Interviewer: The target is an ACP phosphodiesterase from unclassified Bacteroidota, possibly just one domain of it: MNYLSHFIIDFKPGEHYFNGALILPDIAKRWIKTFHHPNPSPFFTPNQQLLLQGCLSHYARDKQFHASSFFERYQHIANETLRSMPFSENVQRKWFIAHVLTELMIDRAFVKKFPHLVDSFYESLNLIDDIQLSGFLNHYGMTDTNDFFTFFNHFRSVKYIYYYADNNKFLYSLGRIMMRVGLNDFNDEDGQLMLNAITQIESNNLSDGEALLTELKEVFK

The starting design is a 66-residue minibinder: DPDNLDLTFDESRDFVRDATAEEAKAVYRRIRAAFGADSHQAKLFFEFVAILKGEAVANELRAEEQ

A model of the two together, with the target as the first chain:
Amino acid sequence: MNYLSHFIIDFKPGEHYFNGALILPDIAKRWIKTFHHPNPSPFFTPNQQLLLQGCLSHYARDKQFHASSFFERYQHIANETLRSMPFSENVQRKWFIAHVLTELMIDRAFVKKFPHLVDSFYESLNLIDDIQLSGFLNHYGMTDTNDFFTFFNHFRSVKYIYYYADNNKFLYSLGRIMMRVGLNDFNDEDGQLMLNAITQIESNNLSDGEALLTELKEVFK
Amino acid sequence: DPDNLDLTFDESRDFVRDATAEEAKAVYRRIRAAFGADSHQAKLFFEFVAILKGEAVANELRAEEQ
């Protein structure tokens, strides 16, 4: 699942440290491979214990989500749609792109339907004390947190998740993820074909954020 | 856990990125044996082998699937 899906499924009103940690494994993944080990410090504050609980919830939800018939169905629809498009030979690994695209398009549907939950998402992140978070990250192997906080402060201030509702900015985000794993960015023609594929997927399957949230909640029951 | 072959997206990427081509192939063969070549786990790991280690390495694995 992507950022907003993790938050929406598990957020607890007023539990800022737990809520922010629901996305912390993804935000910190450049520096920390896992929060499963080492074991928690006996000196963790109650807030740092909540940070760990949020991280462990993130991993458990991702495992359930990727094993679900819900994800398999929507990834299959995305894959078939991408394969029906006359992409150039620069677009490789359509099954992999469909995996990434499905997760991003679920969050896109939630941004469009529940903008107030996006507000709550960023509020939770902004209420986490940086000293508490830095100590937590140090325990899991991030000895110098400066580069992480440069990224995290930028993430919290720019609020990129609101941009998922904009077609060109959504396409830009997909292209950035693809380049990060070693794939090519879209040329202009392939980018337009990708926008057409996104529109077709939305028109048929991923347009109703409320119904989609109901289906997603059923995965975790 | 070194015996857990049910890897996530990030675990698969990080392992293949940090491993040698030979180590990545060995782990893929274990995932394929445990879950099958058509499984989500095997397909995802294979994609990272192809992306991060190259098509020549991926073609060796593909050729084994007779």

Where do they meet?

Designer: The binder's first and third helices cover a largely aromatic patch that includes the target's Phe71, Trp95, Phe96 and His99. Around it lie the target's positively charged Lys29, Lys33 and Arg93. Every structure and effect here comes from computational prediction, not measurement.

Interviewer: The binder's Arg13, in helix 1, sits near the target's like-charged Lys29, and its Leu52, in helix 3, grazes the target's Val181. What happens to affinity with R13H+L52K?

Designer: Predicted affinity rises, and both replacements are carried forward. His13 rests against Val181, and Lys52 hydrogen-bonds to that residue's backbone. Relieved repulsion and the new contacts may each contribute.

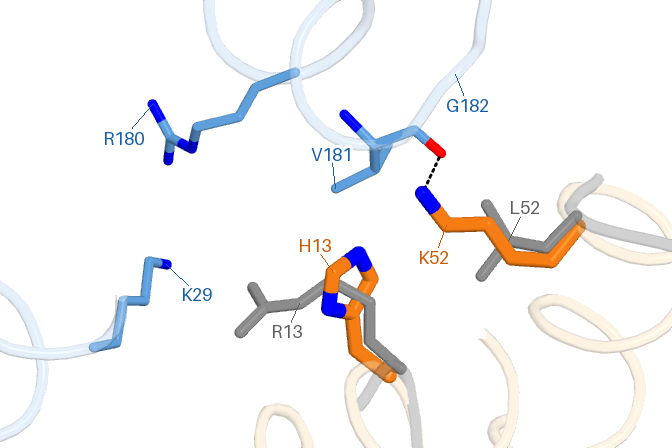
R13H+L52K near the target's Lys29 and Val181, with old side chains gray, new ones orange and target residues blue. Here and below, any dashes link polar atoms that lie close in one sampled model; some don't hold up in repeat predictions, and the text doesn't count them.

Interviewer: The binder's Arg62, in helix 4, lies close to the target's Arg93. What does R62Q do to binding?

Designer: It strengthens predicted binding, making this the best design so far. Gln62 has no lasting target contact, so the likely benefit is removing repulsion between arginines. Elsewhere, the binder's Asp10 now packs against the target's Lys29.

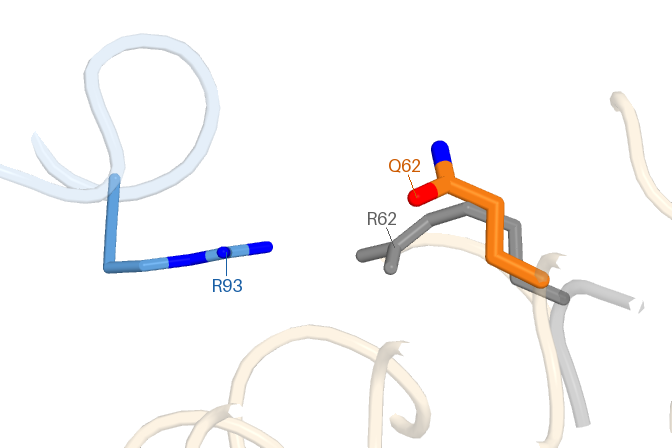
R62Q beside the target's Arg93.

Interviewer: In binder helix 3, His40 lies against the target's Phe71 and Trp95, and Ala50 against its Arg93. Would H40F+A50Y be a step backward?

Designer: Yes, predicted binding worsens sharply. The mutant has no reliable placement on the target. Tyrosine might crowd Arg93, but either replacement could be responsible.

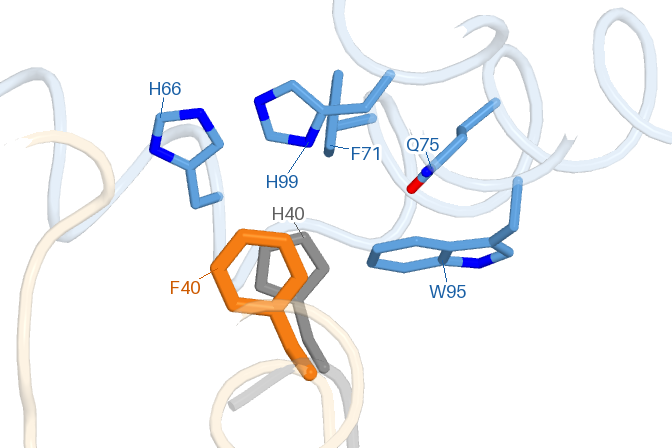
H40F with the target's Phe71, Trp95 and His99.

Interviewer: Take His40 from that same aromatic patch, along with the binder's Gln62, which makes no regular contact. H40F+Q62R would impair recognition of the target. True?

Designer: True, predicted recognition is badly impaired, and the binding arrangement is uncertain. Restoring arginine probably revives the repulsion with Arg93, so this doesn't show what Phe40 does alone.

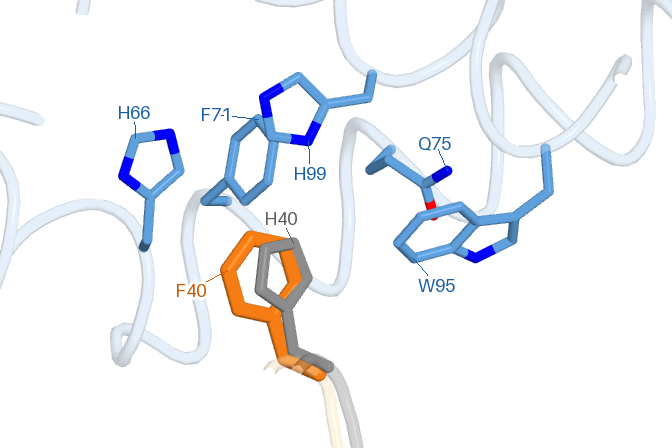
H40F amid the target's His66, Phe71 and Trp95.

Interviewer: The binder's His13 touches the target's Val181, while Gln62 stays clear. Hypothetically, would H13R+Q62R make binding worse or better?

Designer: Much worse, by prediction. Arg13 lies against the target's Lys29, and Arg62 is back near Arg93. Both put positive charge beside positive charge, which plausibly explains the loss. Keeping Lys52 isn't enough to offset it.

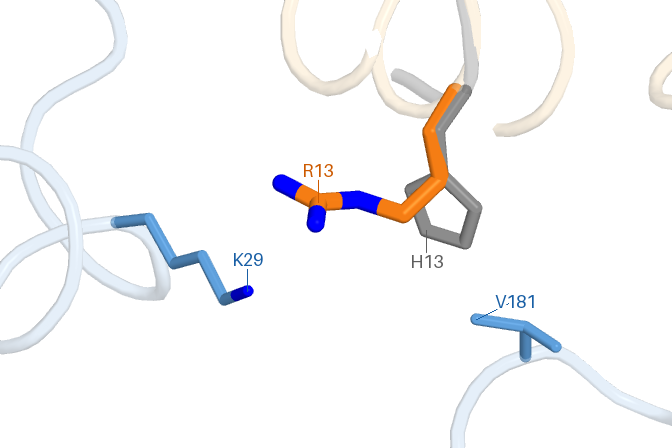
H13R with the target's Lys29 and Val181.

Interviewer: The binder's Ala50 touches the target's Arg93, and its Glu55, in helix 4, forms a salt bridge with that arginine. What happens to affinity with A50I+E55W?

Designer: Predicted affinity falls steeply, with no dependable bound structure. Tryptophan can't supply glutamate's negative charge, and branched isoleucine may fit poorly where alanine sits.

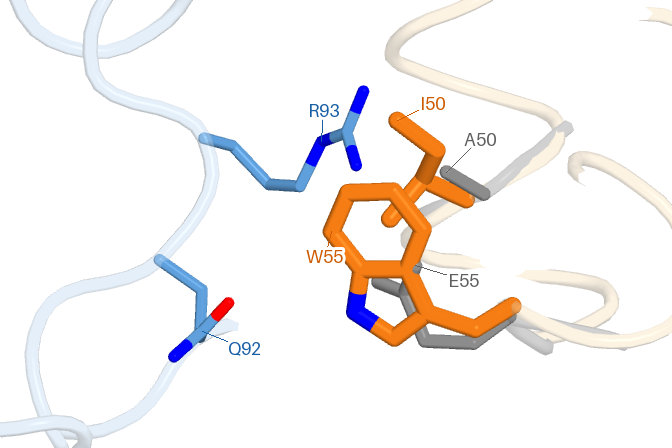
A50I+E55W overlaid on the earlier design's pose, near the target's Gln92 and Arg93.

Interviewer: The binder's Leu44, in helix 3, nestles against the target's Trp95 and Phe96, and Glu55 pairs with Arg93. What does L44Y+E55A do?

Designer: It greatly weakens predicted binding, and the binder's position becomes uncertain. Tyrosine may be too bulky for leucine's space, while alanine removes a favorable charge.

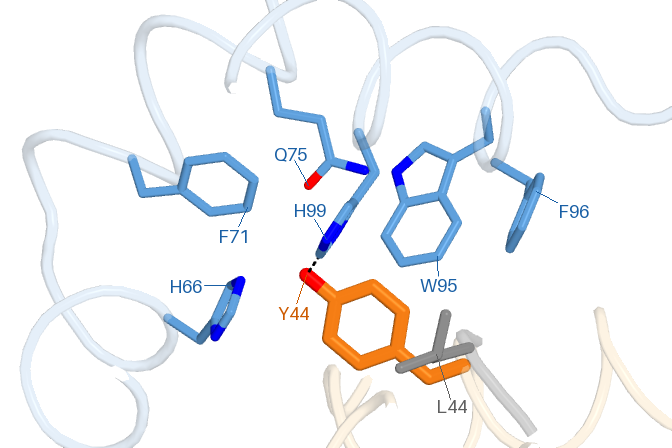
L44Y among the target's Phe71, Trp95, Phe96 and His99.

Interviewer: The binder's Phe9, in helix 1, contacts the target's Phe96, His99 and Val100. Would changing it along with Arg93's partner Glu55, as F9L+E55A, be a step backward?

Designer: Yes, a large one in the prediction. Leu9 only brushes Phe96 and His99, Ala55 has no stable contact, and the binder's Ile51 loses its hold on Phe96. Thinner packing and the missing salt bridge probably both count.

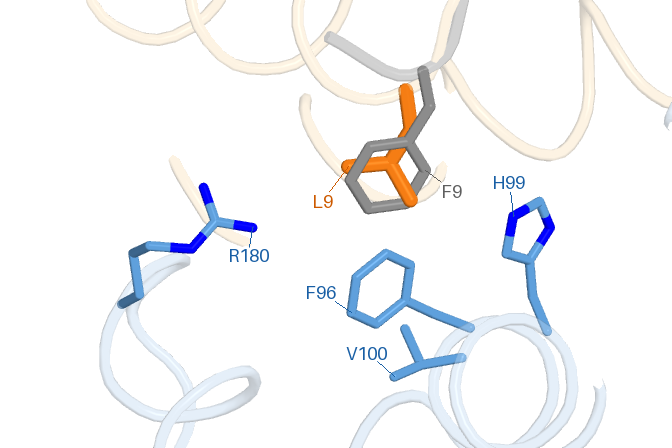
F9L facing the target's Phe96, His99 and Val100.

Interviewer: The binder's Glu47, in helix 3, lies against the target's Trp95 and Phe96 and, like Glu55, salt-bridges to Arg93. E47H+E55R would impair recognition. True?

Designer: True, computed recognition suffers severely, with no trustworthy arrangement of the pair. Arg93 loses both acidic partners, and one becomes a like charge, a likely source of trouble.

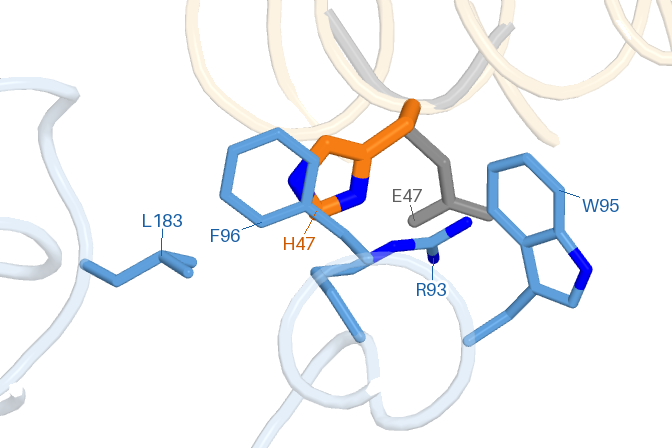
E47H overlaid on the earlier design's pose, with the target's Arg93, Trp95 and Phe96.

Interviewer: The binder's Ala21, in helix 2, has no persistent target contact, whereas Glu47 reaches Arg93, Trp95 and Phe96. Would A21D+E47D be worse or better?

Designer: Far worse, as modelled, and the placement is unreliable. Aspartate keeps the charge at 47 but is one carbon shorter, so reach may matter. An effect of Asp21 on the binder itself can't be excluded.

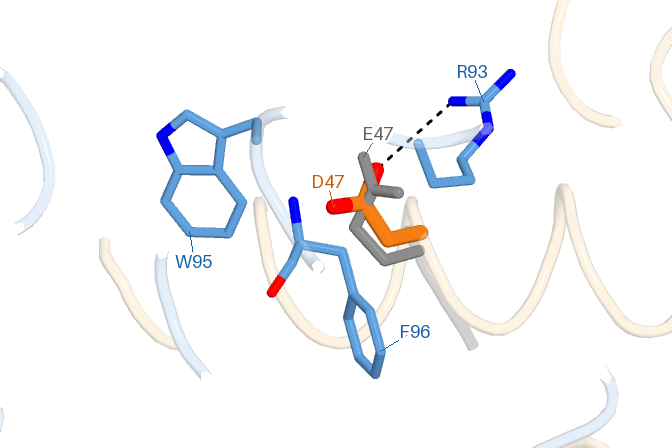
E47D near the target's Arg93, Trp95 and Phe96.

Interviewer: Glu47 and Ala50 both meet the target's Arg93 from binder helix 3. What happens to affinity with E47G+A50G?

Designer: Predicted affinity drops a long way, and no convincing complex emerges. Glycine offers no side chain for packing or charge pairing, and its flexibility may also loosen the helix.

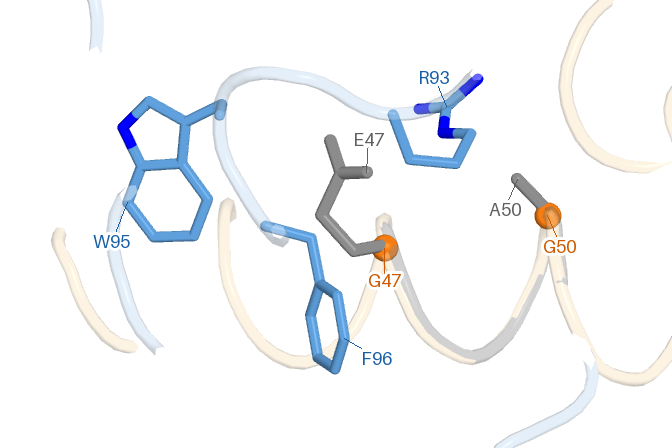
E47G+A50G overlaid on the earlier design's pose, by the target's Arg93, Trp95 and Phe96.

Interviewer: The binder's Asp10, in helix 1, salt-bridges to the target's Lys29 but also sits near its Asp26. Lys43, in helix 3, leans on the target's Trp95. What does D10R+K43M do?

Designer: It weakens predicted binding substantially. Arg10 packs against Lys29 and hydrogen-bonds to its backbone, Met43 still touches Trp95, and the binder's His40 gains a hydrogen bond to the target's His99. Trading the salt bridge for like charges may outweigh those gains, though Met43's share is unknown.

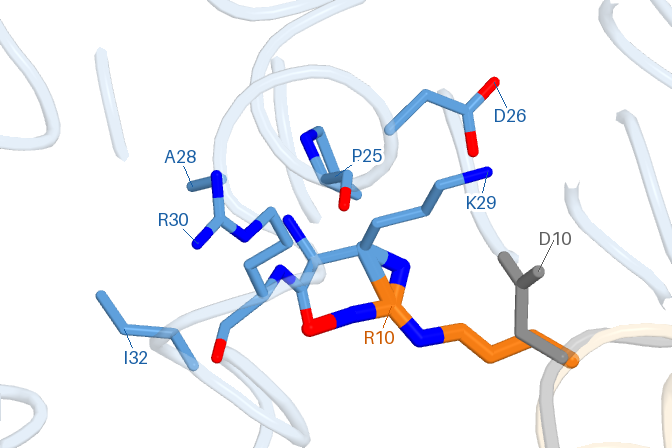
D10R near the target's Asp26, Lys29 and Arg30.

Interviewer: The binder's Leu44 and Phe48, a helical turn apart, both press on the target's Phe96, and Leu44 also meets Trp95. Would L44V+F48N be a step backward?

Designer: Yes, predicted binding worsens greatly, leaving the binder's placement in doubt. Valine is shorter and asparagine is polar, so the hydrophobic cover over Phe96 probably thins.

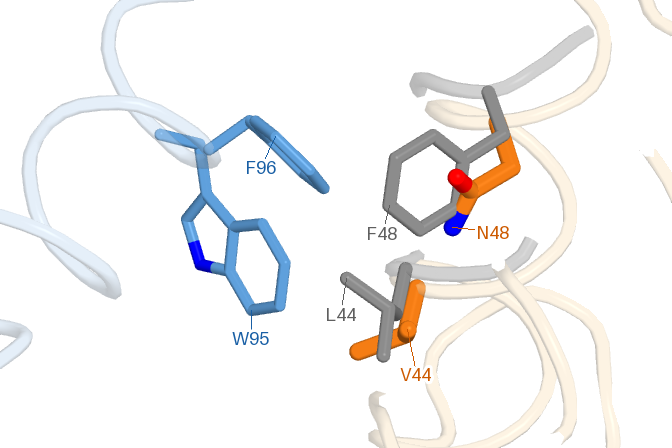
L44V+F48N opposite the target's Trp95 and Phe96.

Interviewer: The binder's Phe9 and Glu47 both touch the target's Phe96, and Glu47 also pairs with Arg93. F9M+E47V would impair recognition. True?

Designer: True, predicted recognition is heavily impaired, without a credible bound arrangement. Methionine lacks a flat ring, and valine has neither glutamate's length nor its charge. Either loss could matter.

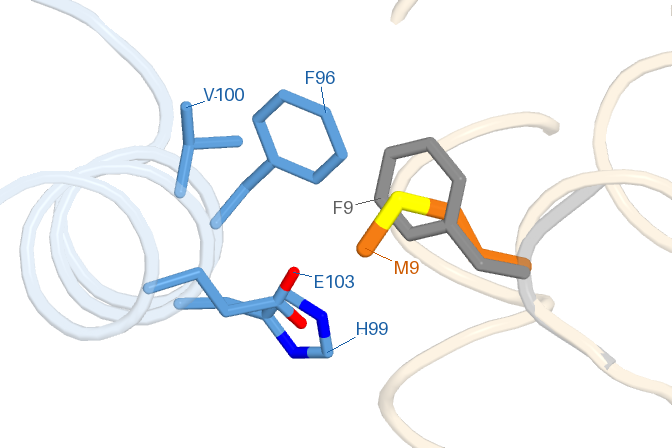
F9M overlaid on the earlier design's pose, with the target's Phe96, His99 and Val100.

Interviewer: The binder's Phe9 meets the target's Phe96, His99 and Val100, and its His40 meets Phe71 and Trp95. Hypothetically, would F9W+H40F be worse or better?

Designer: Far better, by prediction, and both replacements are kept. Trp9 packs against Phe96 and Val181 and hydrogen-bonds to His99. Phe40 retains Phe71 and Trp95 and adds the target's His66 and His99. The binder's Thr8 also gains contact with the target's Tyr59, and Ile51 with Val181.

Larger, less polar surfaces probably fill this patch more completely, though neither replacement can be credited alone. The earlier losses with Phe40 may therefore reflect its partners, or it may need Trp9.

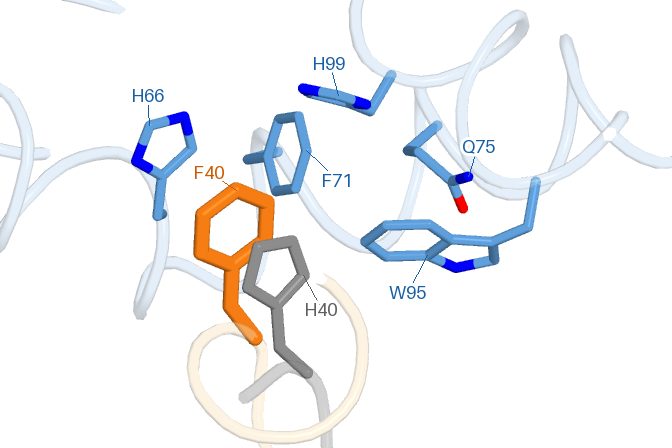
H40F surrounded by the target's His66, Phe71, Trp95 and His99.

Interviewer: Which design is best overall?

Designer: That one, carrying F9W+R13H+H40F+L52K+R62Q. Its predicted binding is far better than the start's, and its modelled interface is confident. The sequence is: DPDNLDLTWDESHDFVRDATAEEAKAVYRRIRAAFGADSFQAKLFFEFVAIKKGEAVANELQAEEQ

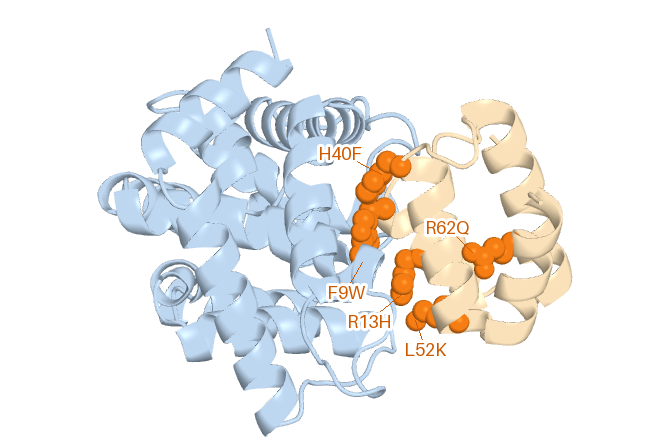
The final complex, with the target pale blue, the binder pale orange and side chains differing from the start as orange spheres.

Interviewer: So what does this target want from a binder?

Designer: The predictions favor large aromatics at binder positions 9 and 40, tryptophan and phenylalanine together, against the target's aromatic patch. Leu44, Phe48 and Ile51 supply hydrophobic cover for the target's Phe96. His13 and Lys52 engage the target's Val181, through packing and a backbone hydrogen bond.

Around that core, they favor acids facing the target's positive residues: the binder's Asp6 with Lys63, Asp10 with Lys29, Asp18 with Lys33, and Glu47 with Arg93. Glu55 seems worth keeping, since every mutant changing it fares badly, although it has no steady contact in the final model. Position 62 does better with neutral glutamine than with arginine.

They disfavor added positive charge near Lys29 or Arg93, smaller side chains at 9, 47 or 48, and moving away from Leu44 or Ala50. Apart from the result at 62, these lessons come from paired replacements, so each position's individual role remains an inference.